Nanobody design against Clostridium UspA

The target was the universal stress protein UspA from Clostridium.

Target sequence: MQQSIILVCITNQVDGEKLIKEGYCMADKGNLKLKILNIQNSKQSKNIKDTRLEYLFGVCKFLNVDMQVYWGNNFSDIVIDYINRNKIKQLLLGRIPKSEQDNFISKIQETFPSIQVFIQN

Starting nanobody, numbered sequentially along the chain: QVKLEESGGGLVQAGGSLRLSCAASGRTSSIFVMGWFRQTPGKERELVAAIIEILDMIHYADSVKGRFTISRDNAKSTVYLQMNSLKPEDTAVYYCAALTSYDEKTYWGPGTQVTVSS

Predicted structure:
């Protein structure tokens, strides 16, 4: 009955479209439900509209895929809360800055020991 | 600003084939998704297949995978739906739909009836 969920996390990276495509393919092959979490950096954002984000919303609506957008800099806390609330089993991430990579992934895996984490390169 | 016109619907026996066409006119260079939905009476429209250019991806509903093929004419803004191995359950009104970069509106064609007899 309950379908497992793959979460795609998109930040203010150029690779958001590639990550959505990869996550969609993984969800299709694995018979998983796809959810997308888009975390936007509030420092830059208010008056510079990213037309890519608008296009991605349109695509997600067309495909009936749930995409939520959060504005903020507390990425680990946002992702951990989302994983917990939505019972996420698989997580697809983009490239993570090396200074944050080990700490962020370790925190997620300590909090959710059974979660599968994938990093798109 | 974009107008969609479907053609190719009709009556066909189960196991048969039909090819639907959707011609787009107007500001067609702004289209970044085109696809097909279908609707039976009393139900919501359901996505059948789509070409999603921004993701370089083709989507098919599970119910039509392996039987339907979406394609595009590069010289014209025309999208096709080749429907093979048709089943009575495929009976529906088929709608062409498009998204454009200029607004948040989904553009729809008037629809074409496909009836699959057993």
């Amino acid at each position: 009955m309950q379908q497992s969920i793959i979460l795609v996390c998109i930040t203010n990276q150029v690779d958001g479209e590639k990550l959505i495509k990869e996550g969609y393919c993984m969800a299709d092959k694995g018979n998983l439900k796809l959810k997308i979490l888009n975390i936007q950096n509030s420092k830059q954002s208010k008056n510079i509209k990213d037309t890519r984000l608008e296009y991605l919303f349109g695509v997600c609506k067309f495909l009936n895929v749930d995409m939520q957008v959060y504005w903020g800099n507390n990425f680990s806390d946002i992702v951990i809360d989302y994983i917990n609330r939505n019972k996420i089993k698989q997580l697809l991430l983009g490239r993570i800055p090396k200074s944050e990579q080990d700490n962020f992934i370790s925190k997620i895996q300590e909090t959710f020991p059974s979660i599968q984490v994938f990093i798109q390169n | 600003q974009v107008k969609l016109e479907e053609s190719g619907g009709g009556l066909v026996q189960a196991g048969g084939s039909l090819r639907l066409s959707c011609a787009a006119s107007g500001r067609t260079s702004s289209i970044f998704v085109m696809g097909w939905f279908r609707q039976t009476p009393g139900k919501e429209r359901e996505l059948v297949a789509a070409i999603i250019e921004i993701l370089d991806m083709i989507h098919y509903a599970d119910s039509v995978k392996g039987r339907f093929t979406i394609s595009r004419d590069n010289a014209k803004s025309t999208v096709y739906l080749q429907m093979n191995s048709l089943k009575p359950e495929d009976t529906a009104v088929y709608y062409c739909a498009a998204l454009t970069s200029y607004d948040e509106k989904t553009y729809w064609g008037p629809g074409t009836q496909v009836t699959v007899s057993s």

All structures and binding outcomes described here were predicted by computer, and none was measured.

Design 1 made two substitutions in the nanobody, V33Y in CDR1 and M57Q in CDR2. V33 had rested against target F62, and M57 against target Y24. The pair was predicted to diminish binding greatly, and the model could not place the variant reliably. Tyrosine may have been too large beside F62, or the polar glutamine a poor partner for the Y24 ring.

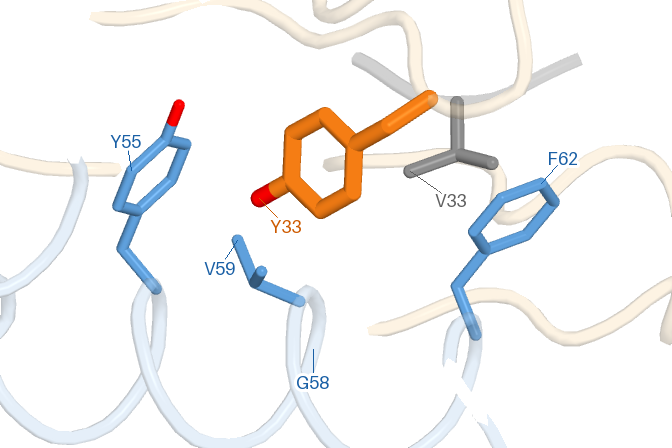
V33Y near target Y55, G58, V59 and F62, with the old side chain in gray, the new one in orange and target residues in blue. Each close-up shows one of several predicted models, with close polar atoms joined by dashes; the description keeps to bonds found in a majority of the models.

Design 2 changed CDR2 with I54W and D56E. I54 had touched target E17 and Y55, while D56 made a salt bridge and a backbone hydrogen bond to target K21. Predicted affinity was far lower than for the parent sequence, with no dependable bound structure. Both replacements were larger, so the loop may have become crowded even though glutamate kept the negative charge.

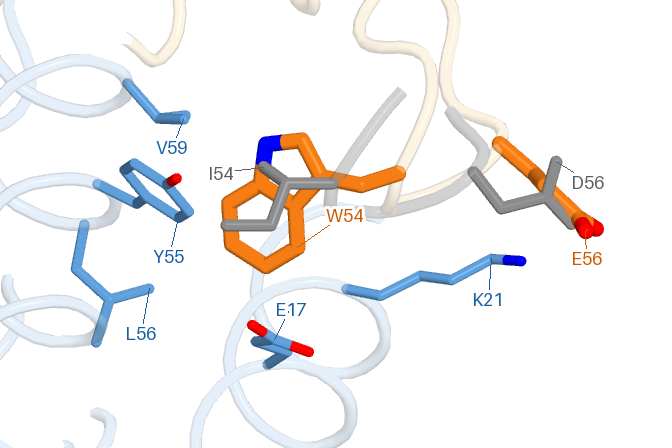
I54W and D56E with target E17, K21, Y55, L56 and V59.

Design 3 combined F32L in CDR1 with L55G in CDR2. F32 had lain against target Y55 and V59, and the nanobody's L55 against target E17. The calculation strongly disfavored the variant and left its position uncertain. Both substitutions removed nonpolar surface, and glycine may also have loosened CDR2.

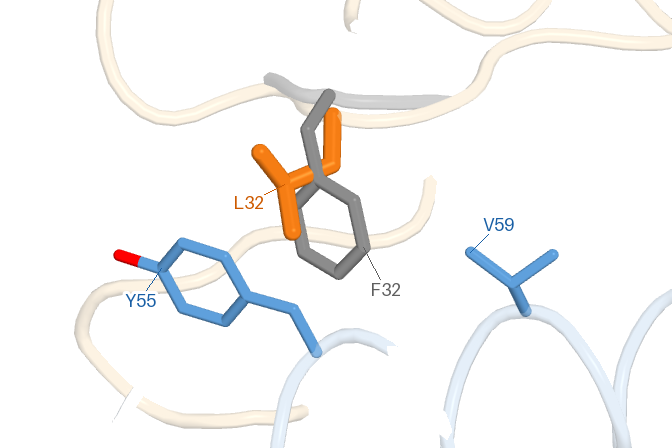
F32L laid onto the earlier pose, beside target Y55 and V59.

In design 4, I54V shortened the residue that met target E17 and Y55, and S101V replaced a CDR3 serine that also met Y55. Together they were predicted to weaken binding. The nanobody adopted a different pose, in which V54 only grazed target C25 and V101 only grazed target K21. A shorter side chain at 54 or a branched one at 101 may have spoiled the fit around Y55.

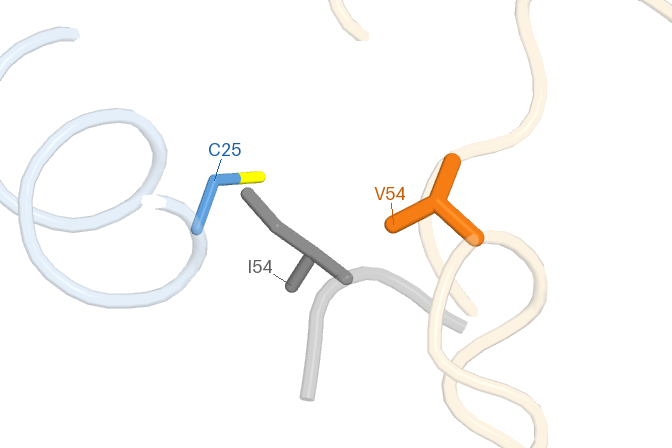
I54V near target C25, with the old nanobody laid onto the new pose.

Design 5 carried I31L and V33I, both in CDR1. I31 had no lasting contact with the target, whereas V33 touched target F62. This combination was predicted to boost binding, and it became the parent sequence. L31 stayed clear of the target, and I33 kept the F62 contact. Nanobody F37, L55 and L99 picked up target K61, K21 and Y55 respectively, while some packing on target V59 and L63 was lost. The extra carbon of isoleucine may have seated the nanobody more snugly, although an indirect effect of L31 could not be excluded.

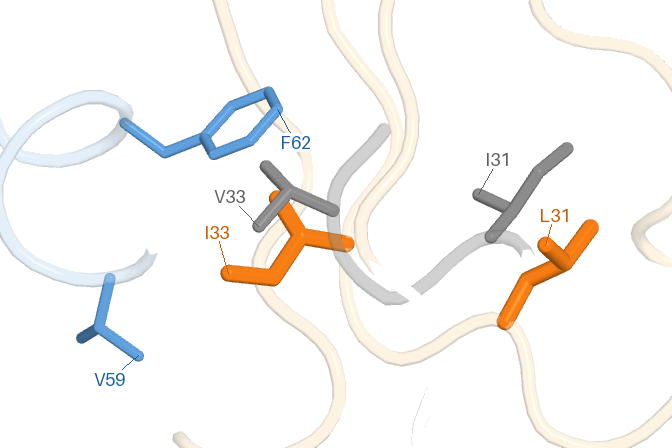
V33I and I31L with target V59 and F62.

Design 6 paired L55V with A97Y in CDR3. In the new parent sequence, L55 lay along target E17 and K21 and made a backbone hydrogen bond to K21, while A97 touched target F62. The substitutions were predicted to be very harmful, and no trustworthy complex emerged. Valine may have lacked the reach of leucine, and tyrosine may have filled space that F62 needed.

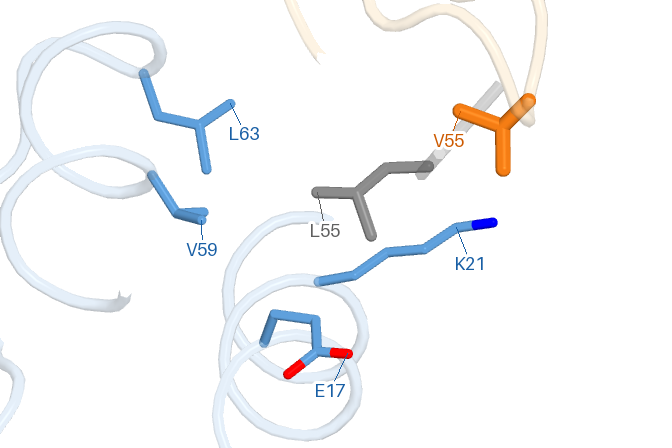
L55V laid onto the earlier pose, with target E17, K21, V59 and L63.

Design 7 introduced I52L in CDR2 and E104D in CDR3. I52 had contacted target F62 and L63, and E104 had formed a salt bridge with target R52 while touching target Y55. Predicted affinity fell. L52 retained only L63, and D104 kept Y55 but lost the salt bridge. Nanobody L55 and L99 also let go of target K21 and V59, though other contacts formed. The altered branching at 52 may have loosened the hydrophobic center, or the shorter acid may have carried a charge too far from its partner.

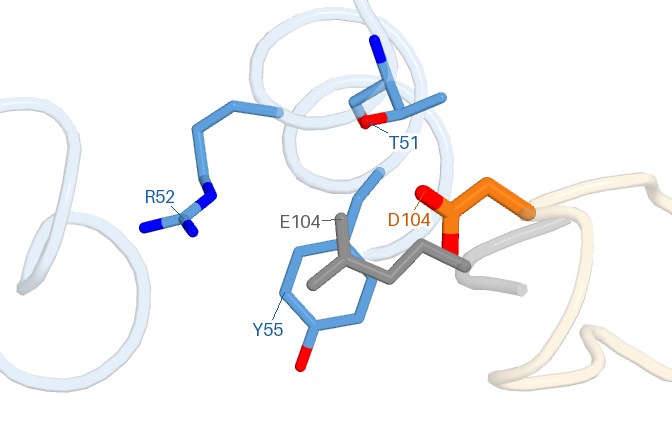
E104D with target T51, R52 and Y55.

Design 8 tested I33D together with H59N in CDR2. I33 had sat against target F62, and H59 had hydrogen-bonded to target Y24 and touched target L63. The pair was predicted to be harmless but no help, so the parent sequence was kept. D33 still touched F62 and formed a salt bridge with target K21, but it also lay near the like charge of target E17. N59 hydrogen-bonded to the target backbone at F62 and L63. The new polar contacts may have roughly offset the repulsion and the lost Y24 bond.

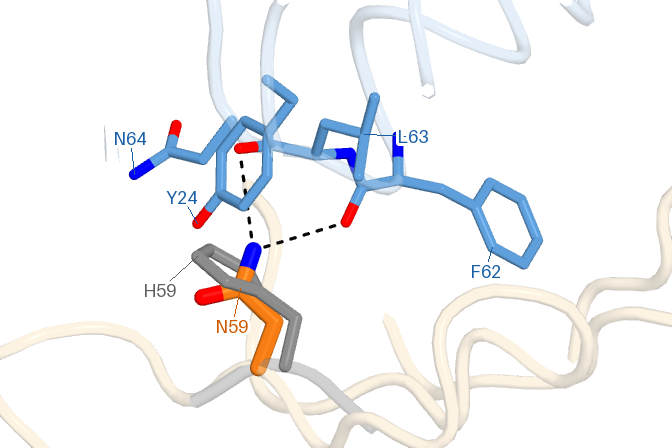
H59N with target Y24, F62, L63 and N64.

Design 9 altered CDR3 with L99Y and E104K. L99 had covered target Y55 and V59, and E104 had paired with target R52 and touched Y55. The variant was predicted to weaken binding sharply. Its pose shifted, leaving Y99 against target G58 and K104 in a salt bridge with target E54. Nanobody F37, L47 and H59 lost their respective contacts with target K61, F62 and L63. The larger side chains may have pushed the nanobody off this patch, a loss the new salt bridge apparently could not repay.

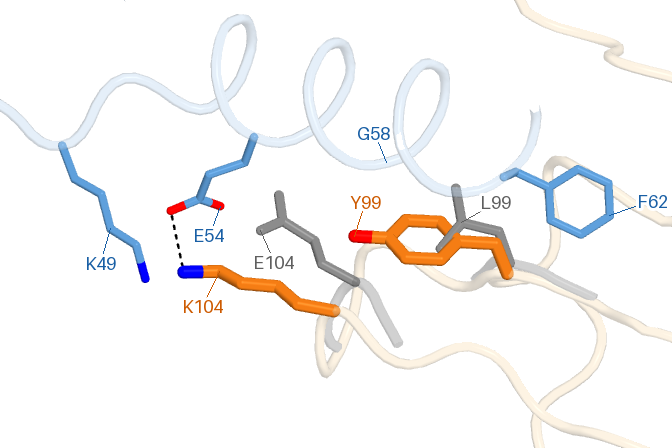
L99Y and E104K near target K49, E54, G58 and F62, with the old nanobody laid onto the new pose.

Design 10 contained G35D in CDR1 and M57W. G35 had only brushed target F62, while M57 lay against target Y24 and L63. Predicted affinity dropped steeply, and the model settled on no reliable arrangement. Aspartate may have forced a charge into the tight space by F62, and rigid tryptophan may not have fitted where flexible methionine did.

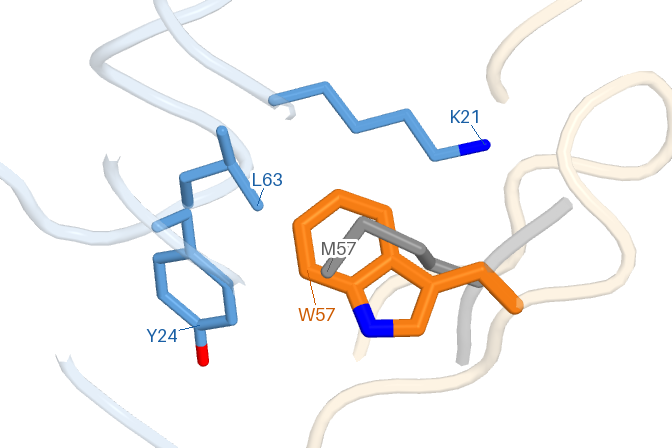
M57W laid onto the earlier pose, with target K21, Y24 and L63.

Design 11 combined M57L with A97Y, replacing the methionine against target Y24 and L63 and the alanine against target F62. It was heavily disfavored by the calculation and gave no credible pose. As in design 6, a tyrosine crowding F62 was a plausible cause. However, glutamine, tryptophan and leucine at 57 had all accompanied large predicted losses, so the unbranched, nonpolar methionine may have mattered too.

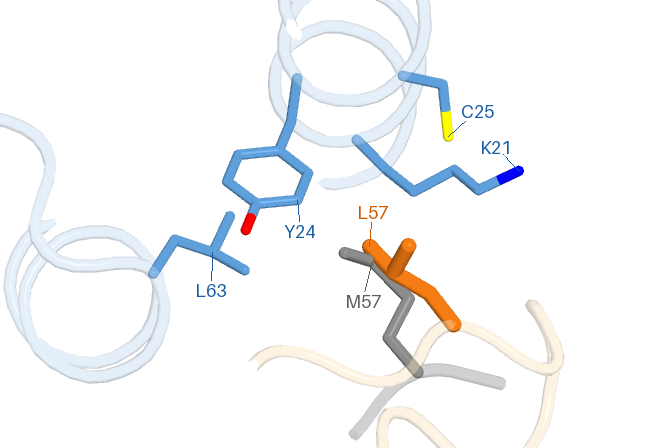
M57L with target K21, Y24, C25 and L63.

Design 12 made A98T and K105F in CDR3. A98 had been at the fringe of target F62, and K105 had no consistent target partner. Predicted affinity was essentially unchanged, and neither substitution was carried forward. T98 remained at the fringe and F105 found no partner, although nanobody M57 gained a contact with target K21. Both positions probably tolerated change because they contributed little to the interface.

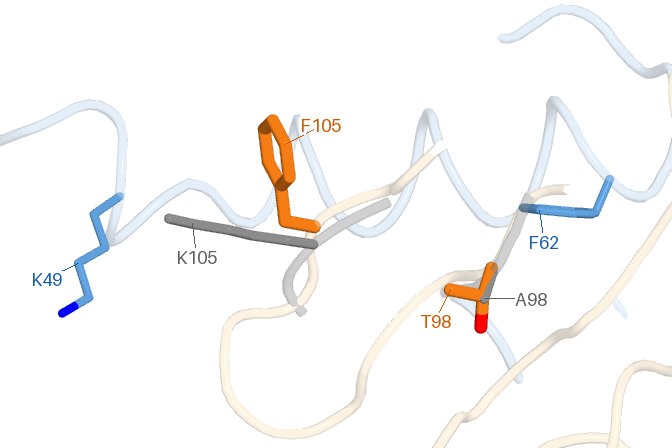
K105F and A98T with target K49 and F62.

Design 13 changed CDR2 with A50F and L55E. A50 had touched target F62, and L55 had spanned target E17 and K21. The pair was predicted to diminish binding severely, and the placement of the nanobody was unresolved. Phenylalanine may have collided with F62, while glutamate would have replaced nonpolar packing with a negative charge beside E17.

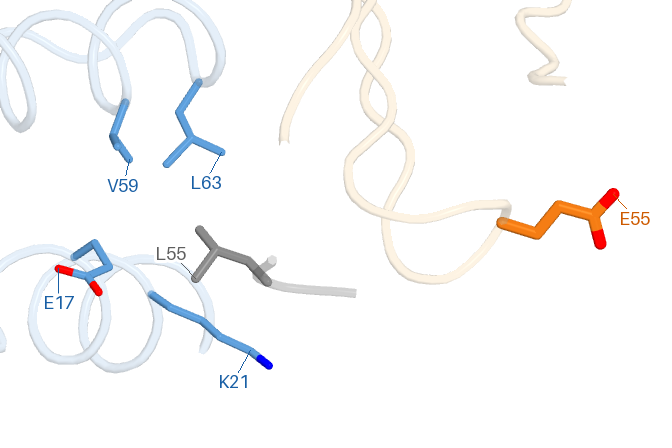
L55E laid onto the earlier pose, with target E17, K21, V59 and L63.

Design 14 joined S29F in CDR1 to E104G. S29 had made no regular contact with the target, and E104 had held the salt bridge to target R52 and touched target Y55. The calculation favored this variant, which became the parent sequence. F29 stayed off the target, and G104 only skimmed target T51, E54 and Y55. Nanobody I33, L47 and L55 gained target Y55, L63 and K18 respectively, while F32 lost Y55 and W108 lost target K61. The salt bridge was evidently dispensable. Glycine may have let CDR3 settle in a way that aspartate and lysine could not, but its effect was not separated from that of S29F.

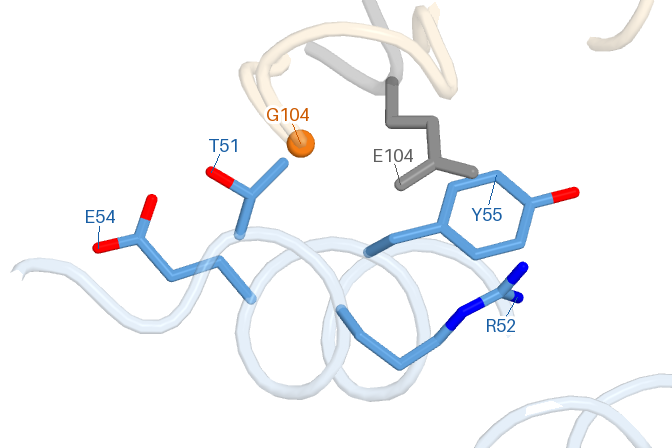
E104G with target T51, R52, E54 and Y55.

Design 15 applied L55H and K105Y. L55 had packed along target E17, K18 and K21, with its backbone bond to K21, and K105 had sat near the like charge of target K49. The combination was predicted to be very harmful. Y105 hydrogen-bonded to K49, but H55 had no stable contact with the target. Since phenylalanine had been tolerated at 105 and every replacement of L55 had accompanied a large predicted loss, removing the leucine was the likelier cause.

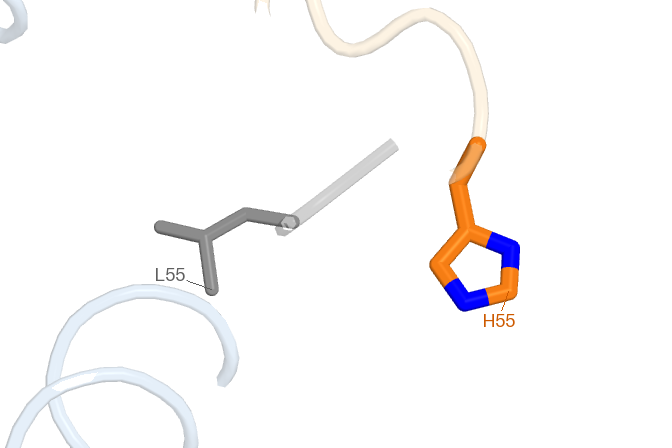
L55H, with the old nanobody laid onto the new pose and no target residue close enough to be drawn.

Design 16 brought together F32D and S101G. F32 no longer had a steady target contact in the parent sequence, and S101 touched target Y55. The substitutions were predicted to strengthen binding, and both were kept. D32 lay against Y55 and hydrogen-bonded to it, while G101 made only glancing contact with that ring. Nanobody I33 moved from Y55 to target V59, and I54 and M57 gained target E17 and L63 respectively. Aspartate probably gave the tyrosine a polar partner that neither phenylalanine nor leucine could supply, and glycine may have made room where valine had added bulk.

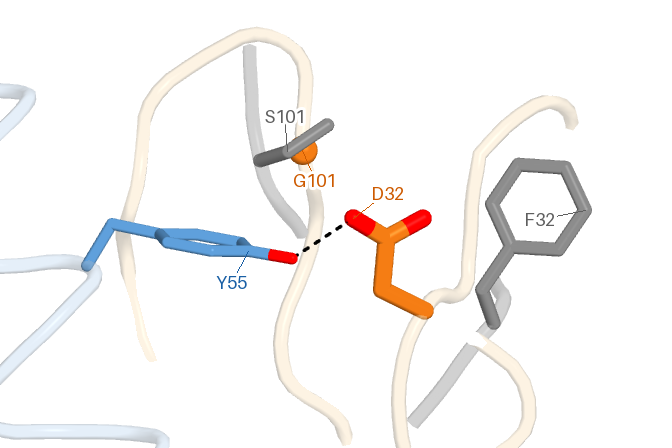
S101G and F32D around target Y55.

Design 16 was the best overall, with a confidently modelled interface and far higher predicted affinity than the starting nanobody. It carried S29F, I31L, F32D, V33I, S101G and E104G.

Final sequence: QVKLEESGGGLVQAGGSLRLSCAASGRTFSLDIMGWFRQTPGKERELVAAIIEILDMIHYADSVKGRFTISRDNAKSTVYLQMNSLKPEDTAVYYCAALTGYDGKTYWGPGTQVTVSS

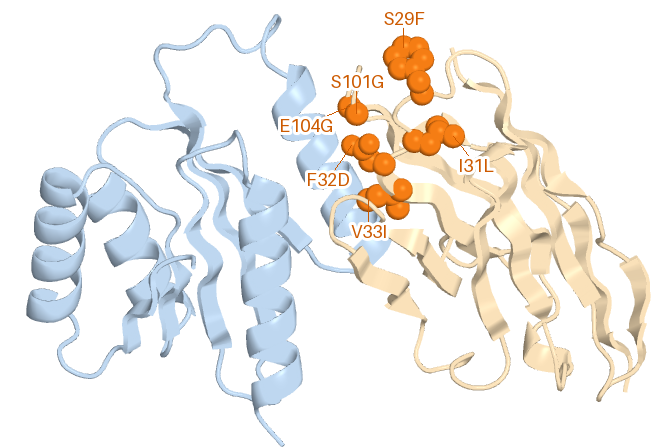
The final complex, with the target in pale blue, the nanobody in pale orange and side chains that differ from the start as orange spheres.

Because substitutions were always made in pairs, the preferences at single positions remained inferences. The predictions favored a close-fitting hydrophobic pocket for target F62, formed by nanobody I33, F37, L47, A50, A97, L99 and T106, with I52 on neighboring target L63 and F37 and W108 on target K61. Along target E17, K18, K21 and Y24, they favored nonpolar I54, L55 and M57, with H59 hydrogen-bonding to Y24. Around target Y55, they favored leucine at 99, a short hydrogen-bond acceptor at 32 and glycines at 101 and 104, where the backbone of G104 bonded to that of Y55.

The calculation disfavored designs with aromatic residues at 33, 50, 97 or 99, a charge at 35, or any tested replacement of I54, L55 or M57. New salt bridges alone did not accompany higher predicted affinity, so the predictions pointed toward preserving the packing first and adding polar contacts at its edge.